Recognition of a quinol monooxygenase by an antibody Fv

The binder covers a patch of a bacterial quinol monooxygenase made of a helical stretch, the loop that follows it and the edge of a strand. Acidic side chains are scattered along this surface, with hydrophobic ones between them. Every structure here is computed rather than measured, as is every change in binding, which reflects how a prediction rates each variant's interface.

Target sequence: MAEGHLHTLVTLRAQPDRVEELRETLLGLFEATRAEPGSVSYHLWQNREDPTEFTFVEAWRDEDALAAHFETDHIQEALTRMPDLLAADMELRQYDFLA

Starting binder: VH: EVKLHQSGAELVNPGASVKISCKAPGYSFIFFLIEWVKQRPGHGLEWIGEIIPVVDRINYNEKFKDKATFTADTSSNTAYMQLSSLTSDDSAVYYCAKWFPGYWGQGTTVTVSS VL: DIELTQSPSSMYASLGERVTITCKASQDISNKLNWFQQKPGKSPKTLIYHATNLMDGVPSRFSGSGSGQDYSLIISSLEFEDMGIYYCLQLDSKPFTFGGGTKLELK

This is the structural model for those sequences.
């Protein structure tokens, strides 16, 4: 039942000349992330009106699963590349499922 | 490359507290898993614990649970470790680090006077 | 806690020599092992992560190998700047633990 899961949005904004590099970096996270025991769903969307904006749409089994996700090698290694790719601070928002 | 910059050396009295800072690059700071390490001659290196600010997750090495307190200030991209009830055993060089792949701060020497 | 046993604890080597430093874990750590170098009075510098991956800017004479419980750091041809203390670090299970170090000195 999705009501017990933690839902999150992570928004990233690429530097204008780094859009493709950021997209490739983010897509590279999928295999390892979807193999995490706590990952329920993991999707990446790109804003149609602003192609520099990417949003992960995620569901996790619980808060511990989200924390474990950020403790993984693949996420922490990818984060070291973000200063060279991003134009703005990354944002994370956590949601309760309502309907 | 991730550059971690730590606060300067501290000379402190027994029983006091000290707070060490670790400034990290912006944009992704709140998502960083920031590690804290103690290095003391004759005792090697010891992992103190870690913090991930964005999810308010702190993992302490049980050995240090009553000694160290981690906090973070997202507005300044700075992580902090406070060491309390200082004794001579707390005299050491303390590092902040990020393991994946692996970056180290320059170290902060704490000397507890006798 | 996972124990890491480094061998040797210290060694002398000549310039141009192939150097091998080993790290044995008390249990399988699934290649979650970093190698780092520390020179006197300096902060540590990571050389290898995930057992085999070379950090950017580290000379290609450094390499890592191994799996399970047994890991090695290899310097293919020793240079003067490689003197220092080498440590392994396991990142498989908390608390994370360090090897005791291997001091590498010029013969």
């Amino acid at each position: 039942m999705a009501e017990g899961h933690l839902h999150t949005l992570v928004t990233l904004r690429a530097q204008p000349d780094r859009v493709e590099e950021l997209r490739e970096t983010l897509l590279g996270l999928f295999e390892a992330t979807r193999a995490e025991p706590g990952s329920v769903s993991y999707h990446l969307w790109q804003n149609r009106e602003d192609p520099t904006e990417f949003t992960f749409v995620e569901a996790w089994r619980d808060e511990d699963a989200l924390a474990a996700h950020f403790e993984t090698d693949h996420i922490q290694e990818a984060l070291t590349r973000m200063p060279d790719l991003l134009a703005a601070d990354m944002e994370l928002r956590q949601y309760d499922f309502l309907a | 490359e991730v550059k971690l910059h730590q606060s300067g050396a501290e000379l402190v009295n027994p029983g006091a507290s000290v707070k060490i800072s670790c400034k990290a690059p912006g944009y992704s700071f709140i998502f960083f898993l920031i590690e804290w390490v103690k290095q003391r001659p004759g005792h090697g290196l010891e992992w103190i614990g870690e913090i991930i600010p964005v999810v308010d997750r702190i993992n302490y090495n049980e050995k240090f649970k009553d000694k160290a307190t981690f906090t973070a200030d997202t507005s300044s991209n700075t992580a902090y470790m406070q060491l309390s009830s200082l004794t001579s055993d707390d005299s050491a060089v303390y590092y902040c680090a990020k393991w994946f792949p692996g970056y180290w701060g320059q170290g902060t020497t704490v000397t507890v006077s006798s | 806690d996972i124990e890491l046993t480094q061998s040797p604890s210290s060694m002398y080597a000549s310039l141009g020599e192939r150097v091998t430093i080993t790290c044995k874990a008390s249990q399988d750590i699934s290649n979650k092992l970093n190698w780092f170098q520390q020179k006197p009075g300096k902060s540590p510098k990571t050389l290898i992560y995930h057992a085999t991956n070379l950090m950017d800017g580290v000379p290609s004479r450094f390499s890592g190998s191994g799996s399970g419980q047994d890991y090695s750091l290899i310097i293919s041809s020793l240079e003067f700047e490689d003197m220092g203390i080498y440590y392994c670090l396991q990142l498989d299970s908390k608390p994370f633990t360090f090897g005791g170090g291997t001091k590498l000195e010029l013969k």

Residues are numbered sequentially along each chain, without an antibody numbering scheme. At the start, heavy-chain CDR-H1 reaches from target F70 and L79 to the L86–M90 loop, CDR-H2 covers the target helix around A67, and CDR-H3 and the light chain meet target residues between E71 and T80. Each variant is made from, and compared with, the parent sequence, the best design up to that point.

1. Heavy-chain Y103T shortens a CDR-H3 tyrosine that rests on target T80. With this edit, predicted binding is about unchanged, and the parent sequence stays. The threonine makes no lasting contact, and heavy-chain K98 and F100 lose some of their links to target Q76, E77 and T80. The tyrosine's contact appears to be dispensable.

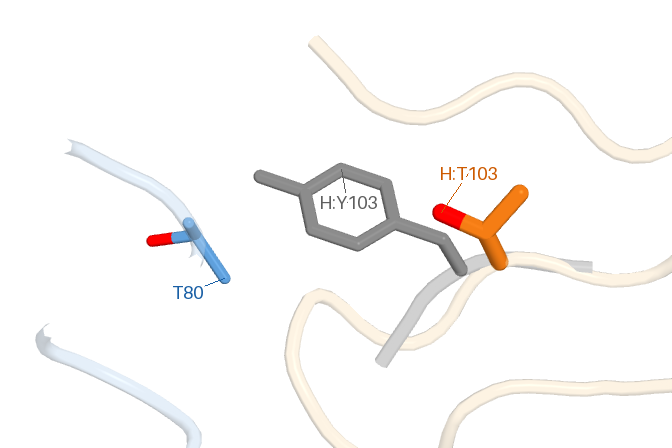
Heavy-chain Y103T beside target T80, with the old side chain gray, the new one orange and target residues blue. Each close-up shows one of several predicted models, with close polar atoms joined by dashes; the text goes by what most predictions agree on, which may be fewer bonds.

2. Heavy-chain S28H and L33F enlarge two CDR-H1 residues. S28 hydrogen-bonds to the backbone of target L79, while L33 lies against target E71 and Q76 and bonds to Q76 through its own backbone. The prediction for the pair is a loss, and it is dropped. H28 reaches target M82, L86 and D89, and F33 meets F70 and E71, but the bonds to L79 and Q76 disappear. Heavy-chain Y27 also leaves target L86 and A87. The added bulk may unseat the loop, though neither edit can be blamed alone.

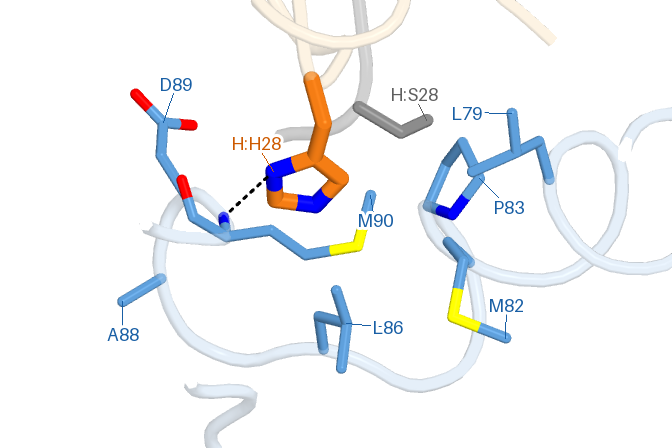
Heavy-chain S28H with target L79, M82, L86 and D89 among the surrounding residues.

3. Heavy-chain G26N, I30Q, L33A and I52F come together. G26 grazes target P83, I30 has no lasting contact, L33 lies on target E71 and Q76, and I52 lies on F70 and E71. This variant plausibly binds worse, according to the prediction, and is set aside. The pose shifts: N26 holds nothing, Q30 and A33 only brush target M90 and E71, and F52 sits on A67. Heavy-chain Y27 trades target L86 and A87 for L79. Shrinking one helix-facing side chain while enlarging another may spoil the fit, but the four edits cannot be separated.

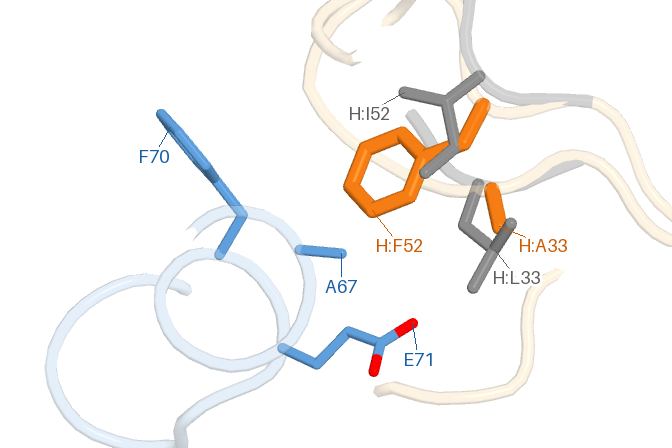
Heavy-chain I52F and L33A near target A67, F70 and E71, with the old binder laid onto the new pose.

4. Heavy-chain F32W enlarges a ring that rests on target L79, and L33F again replaces the leucine on target E71 and Q76. The variant is modelled as a weaker binder and is not kept. W32 loses L79, and F33 once more meets F70 and E71 at the expense of Q76. Hydrogen bonds from heavy-chain Y27 and S28 to the target backbone also go. Both variants containing L33F fare worse, which casts suspicion on it without clearing the tryptophan.

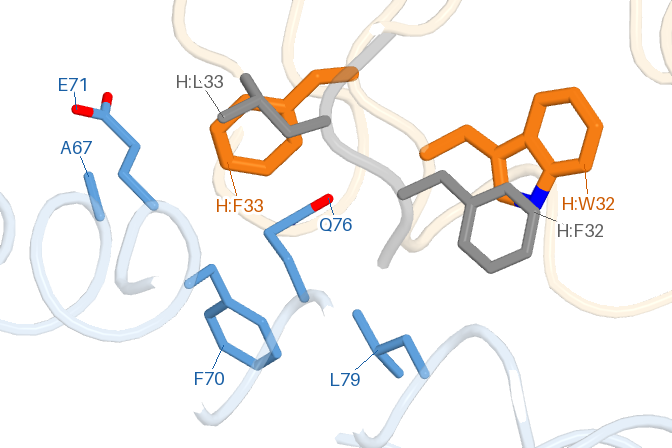
Heavy-chain L33F and F32W with target F70, E71, Q76 and L79.

5. Heavy-chain S28V, F31P and P101I are combined with light-chain Y49R. S28 bonds to the backbone of target L79, and F31 contacts target F70, L79, M90 and L92, with a backbone bond to Q76. P101 rests on target E77 and T80, and Y49 touches and hydrogen-bonds to E77. With these edits, binding is expected to weaken greatly, and the parent sequence stands. The complex cannot be placed reliably, so new contacts are unknown. F31P is a reasonable suspect, since it removes a ring from a hydrophobic cluster and constrains the backbone, but it is not tested alone.

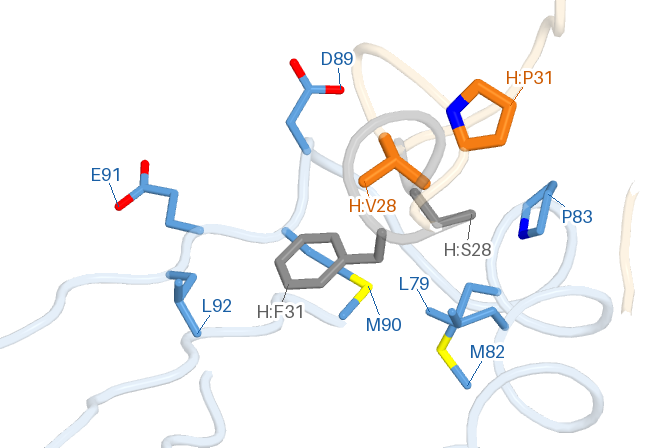
Heavy-chain S28V and F31P near target L79, P83, M90 and L92, with the variant laid onto the earlier design's pose.

6. Light-chain Y49L alone replaces the framework tyrosine that touches and hydrogen-bonds to target E77. The computed result is essentially no change, so the tyrosine remains. Leucine makes no lasting contact, and the backbone bond between heavy-chain F100 and target E77 is also lost. These bonds may be worth little because water can satisfy the same polar groups.

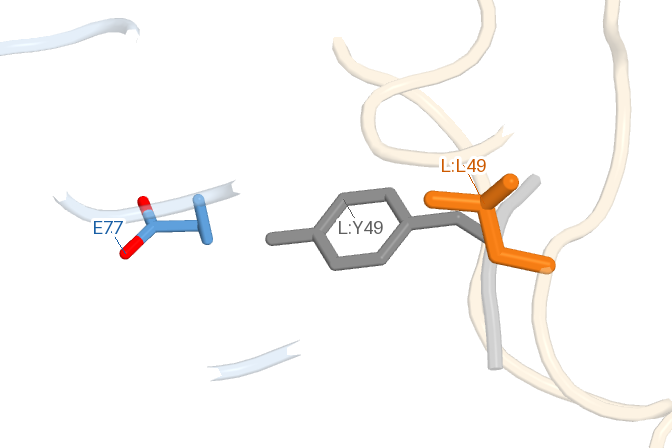
Light-chain Y49L beside target E77.

7. Heavy-chain I52L and P53A alter CDR-H2, where I52 lies on target F70 and E71 and P53 has no lasting contact. The pair is predicted to bind better, and it becomes the parent sequence. L52 keeps only F70, A53 stays off the target, and heavy-chain Y27 and S28 lose their bonds to the backbone of target M90 and L79. The contacts do not explain the gain. Moving the side-chain branch or removing the proline may let the loop settle more comfortably.

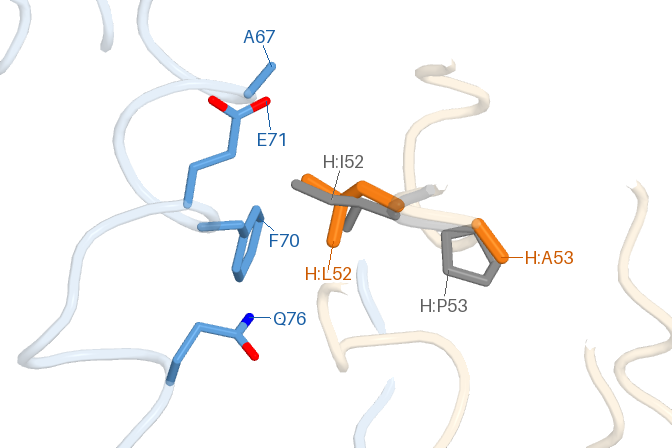
Heavy-chain I52L and P53A with target A67, F70, E71 and Q76.

8. Heavy-chain L33M exchanges the leucine on target E71 and Q76 for an unbranched side chain of similar size. The variant is modelled as a far weaker binder, and leucine is retained. Methionine keeps the E71 contact and the backbone bond to Q76, but no longer nestles against Q76. So small a change in contacts hardly accounts for the size of the loss. Together with the phenylalanine and alanine variants, it suggests that this site needs leucine's particular shape as well as its hydrophobicity.

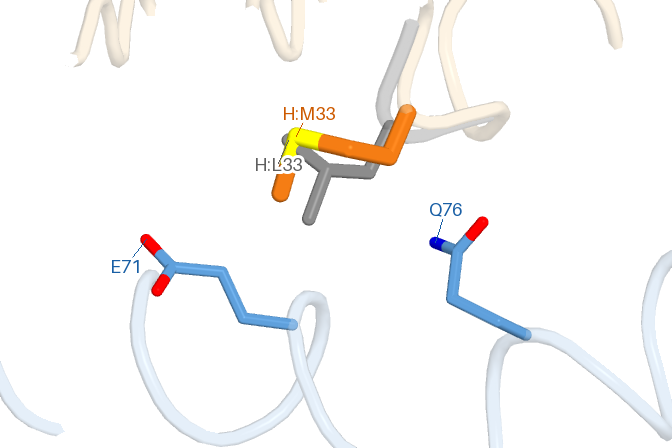
Heavy-chain L33M with target E71 and Q76.

9. Heavy-chain S28K puts a positive charge where serine now only skims target L79, D89 and M90. When it is applied, predicted binding holds about level, and the edit is not adopted. Lysine forms a salt bridge with D89, and heavy-chain Y27 and F32 gain contact with target T80, but heavy-chain F31 and V54 let go of target L92. The new ion pair may merely offset the lost hydrophobic contact.

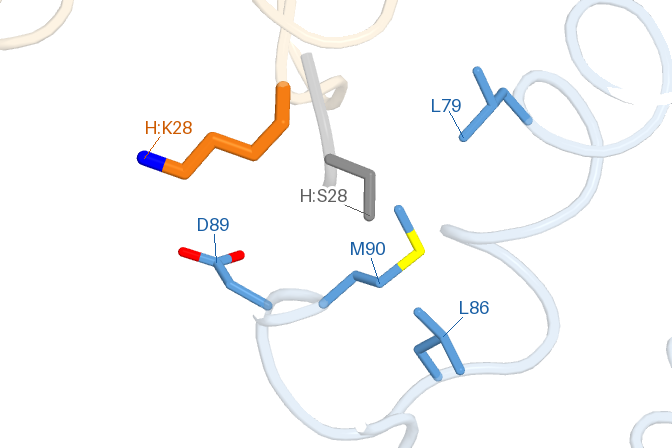
Heavy-chain S28K with target L79, L86, D89 and M90.

10. Heavy-chain I30P changes a CDR-H1 residue that has no lasting contact with the target. The prediction is a large gain, and the edit joins the parent sequence. Proline stays off the target too, but heavy-chain P25 now rests on target P83, Y27 recovers its backbone bond with target M90, and V54 meets target F70. Proline restricts backbone rotation, so it probably holds the loop in a shape that presents its neighbours well.

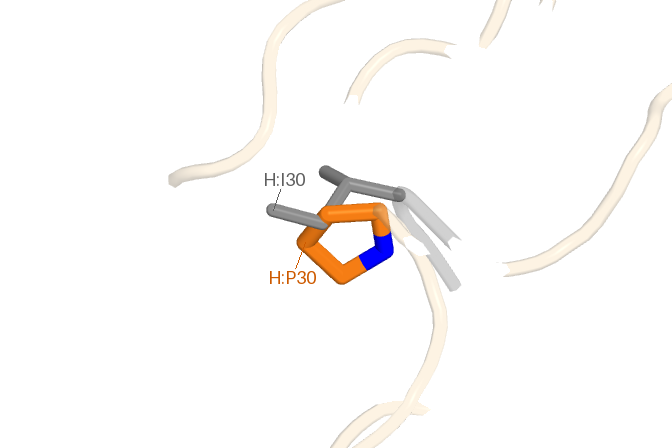
Heavy-chain I30P, with no target residue close enough to be drawn.

11. Heavy-chain F32L replaces the ring on target L79 with a smaller aliphatic side chain. This variant is expected to bind about as well as the parent sequence, which stays in place. Leucine keeps the L79 contact, although heavy-chain K98 loses target T80 and its bond to the Q76 backbone. A moderately sized hydrophobic group seems sufficient here, whereas the larger tryptophan in variant 4 fails to keep the contact.

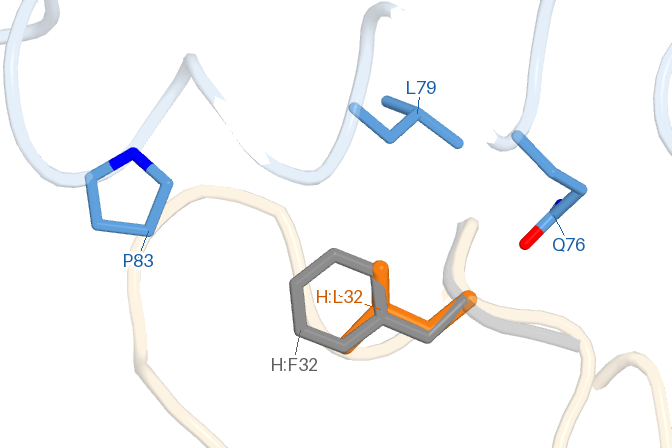
Heavy-chain F32L with target Q76, L79 and P83.

12. Heavy-chain Y27I and K98Y remove one tyrosine and introduce another. Y27 lies along target L86, A87, A88 and D89 and pairs its backbone with M90, while K98 hydrogen-bonds to target Q76 and touches T80. The variant is modelled as a much poorer binder and is discarded. Y98 preserves the lysine's contacts, but I27 keeps only L86 and D89, and heavy-chain P25 leaves target P83. New bonds from heavy-chain S28 to target D89 and M90 do not compensate. Reduced coverage of the target loop is the likelier cause, though losing a positive charge near an acidic surface may contribute.

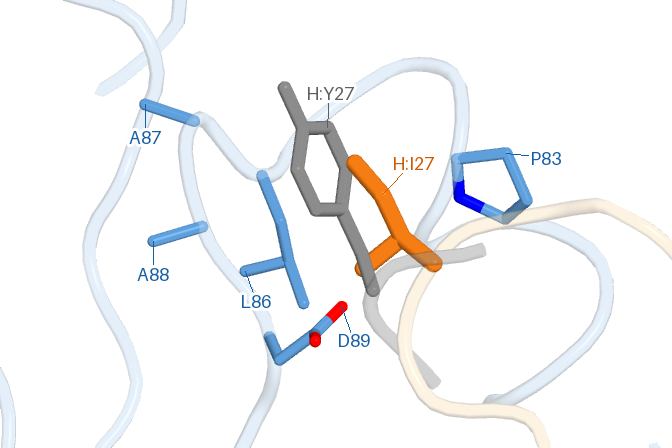
Heavy-chain Y27I with target P83, L86, A87, A88 and D89.

13. Heavy-chain S28T is paired with F100P. S28 lightly touches target L79, M82, P83 and M90, while F100 rests on target D73 and Q76 and makes a backbone bond with E77. With both edits, binding should stay about the same by prediction, and neither is carried forward. T28 fits more closely against the serine's neighbours, and P100 touches D73, Q76 and E77. The backbone bond to E77 is lost, as is the bond to it from light-chain Y49. Gains and losses may cancel, and the ring at position 100 appears unnecessary.

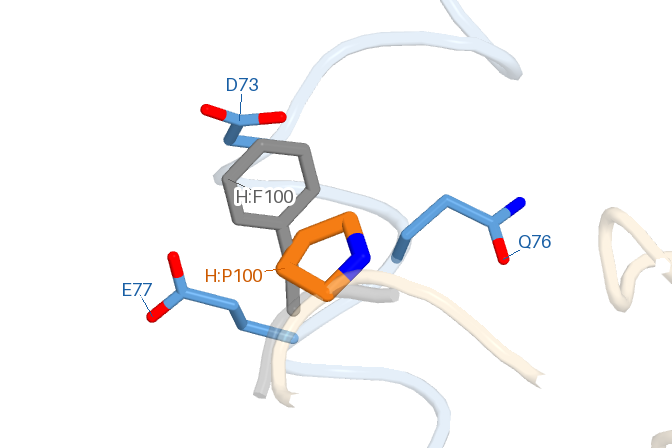
Heavy-chain F100P with target D73, Q76 and E77.

14. Heavy-chain Y27S, V55I and R57M accompany light-chain K94G. Y27 covers the target's L86–M90 loop, and V55 rests on target L66, A67 and F70. R57 touches target A67 and forms a salt bridge with D64, and K94 forms one with target E71. The computed outcome is a large loss, so the parent sequence stands. S27 keeps only L86 and the M90 backbone bond, I55 loses L66, M57 moves to E71, and G94 contacts nothing. Losing the salt bridges along with much of the loop coverage probably explains the result, although their shares are unknown.

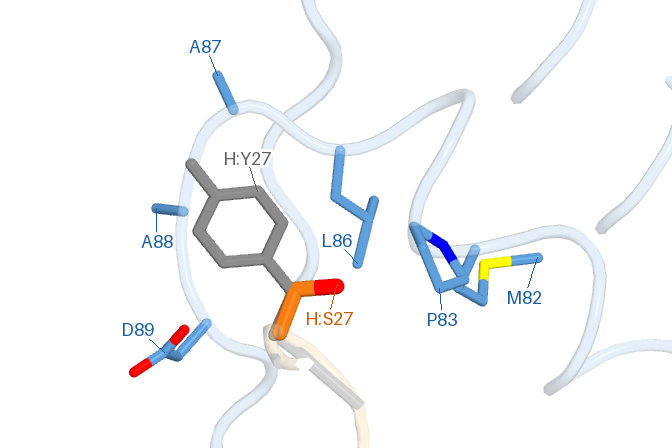
Heavy-chain Y27S with target L86, A87, A88 and D89 among the surrounding residues.

15. Heavy-chain S28V, F32L and F100T are joined by light-chain N53K. S28 skims target L79, M82, P83 and M90, F32 rests on L79, and F100 contacts target D73, Q76 and E77. N53 has no lasting contact. The variant is predicted to bind better, and all four edits are kept. V28 settles on L79 and P83, L32 retains L79, T100 keeps only D73, and K53 forms a salt bridge with E77. Heavy-chain F31 adds target E91, while L33 loses its side-chain contact with target Q76, and K98 and Y103 leave T80. F32L alone was neutral, so the salt bridge and the valine are plausible contributors, though neither is isolated. Valine's presence here also suggests that it was not the main problem in variant 5.

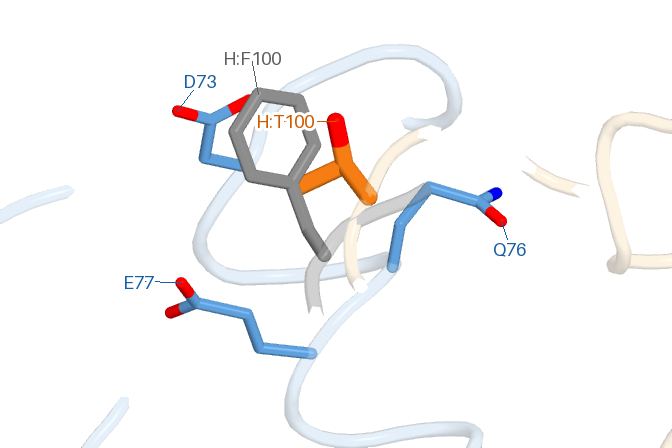
Heavy-chain F100T with target D73, Q76 and E77.

Variant 15 is the best design overall, with a confidently modelled interface and far better predicted binding than the start. It carries heavy-chain S28V, I30P, F32L, I52L, P53A and F100T, and light-chain N53K.

Final binder: VH: EVKLHQSGAELVNPGASVKISCKAPGYVFPFLLIEWVKQRPGHGLEWIGEILAVVDRINYNEKFKDKATFTADTSSNTAYMQLSSLTSDDSAVYYCAKWTPGYWGQGTTVTVSS VL: DIELTQSPSSMYASLGERVTITCKASQDISNKLNWFQQKPGKSPKTLIYHATKLMDGVPSRFSGSGSGQDYSLIISSLEFEDMGIYYCLQLDSKPFTFGGGTKLELK

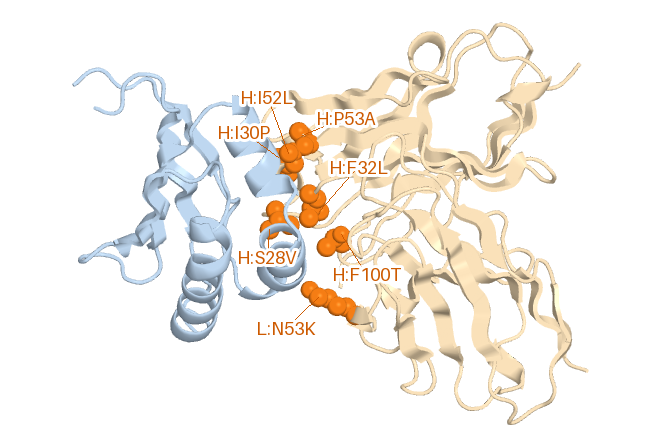
The whole final complex, with the target pale blue, the binder pale orange and the side chains that differ from the start shown as orange spheres.

Against this target, the predictions favor a well-shaped CDR-H1. Heavy-chain position 27 appears to need a broad ring like tyrosine along the target's L86–M90 loop, and position 31 a phenylalanine among target F70, L79, M90 and L92, although both were changed only alongside other edits. The clearest single-edit evidence supports proline at heavy-chain 30, away from the target, and leucine at heavy-chain 33, beside target E71 and Q76. Modest hydrophobic side chains suit heavy-chain 28 and 32 on target L79, and 52, 54 and 55 around target F70.

The favored design also meets acidic residues with positive charge: heavy-chain R57 pairs with target D64, and light-chain K53 with target E77. An added salt bridge is not always a gain, as heavy-chain S28K shows. Heavy-chain 100 and 103 and light-chain 49 tolerate smaller residues. The predictions argue against replacing heavy-chain L33 and, less conclusively, against shrinking heavy-chain 27 or 31, enlarging the side chains at heavy-chain 32 or 52, or stripping positive charges from the interface.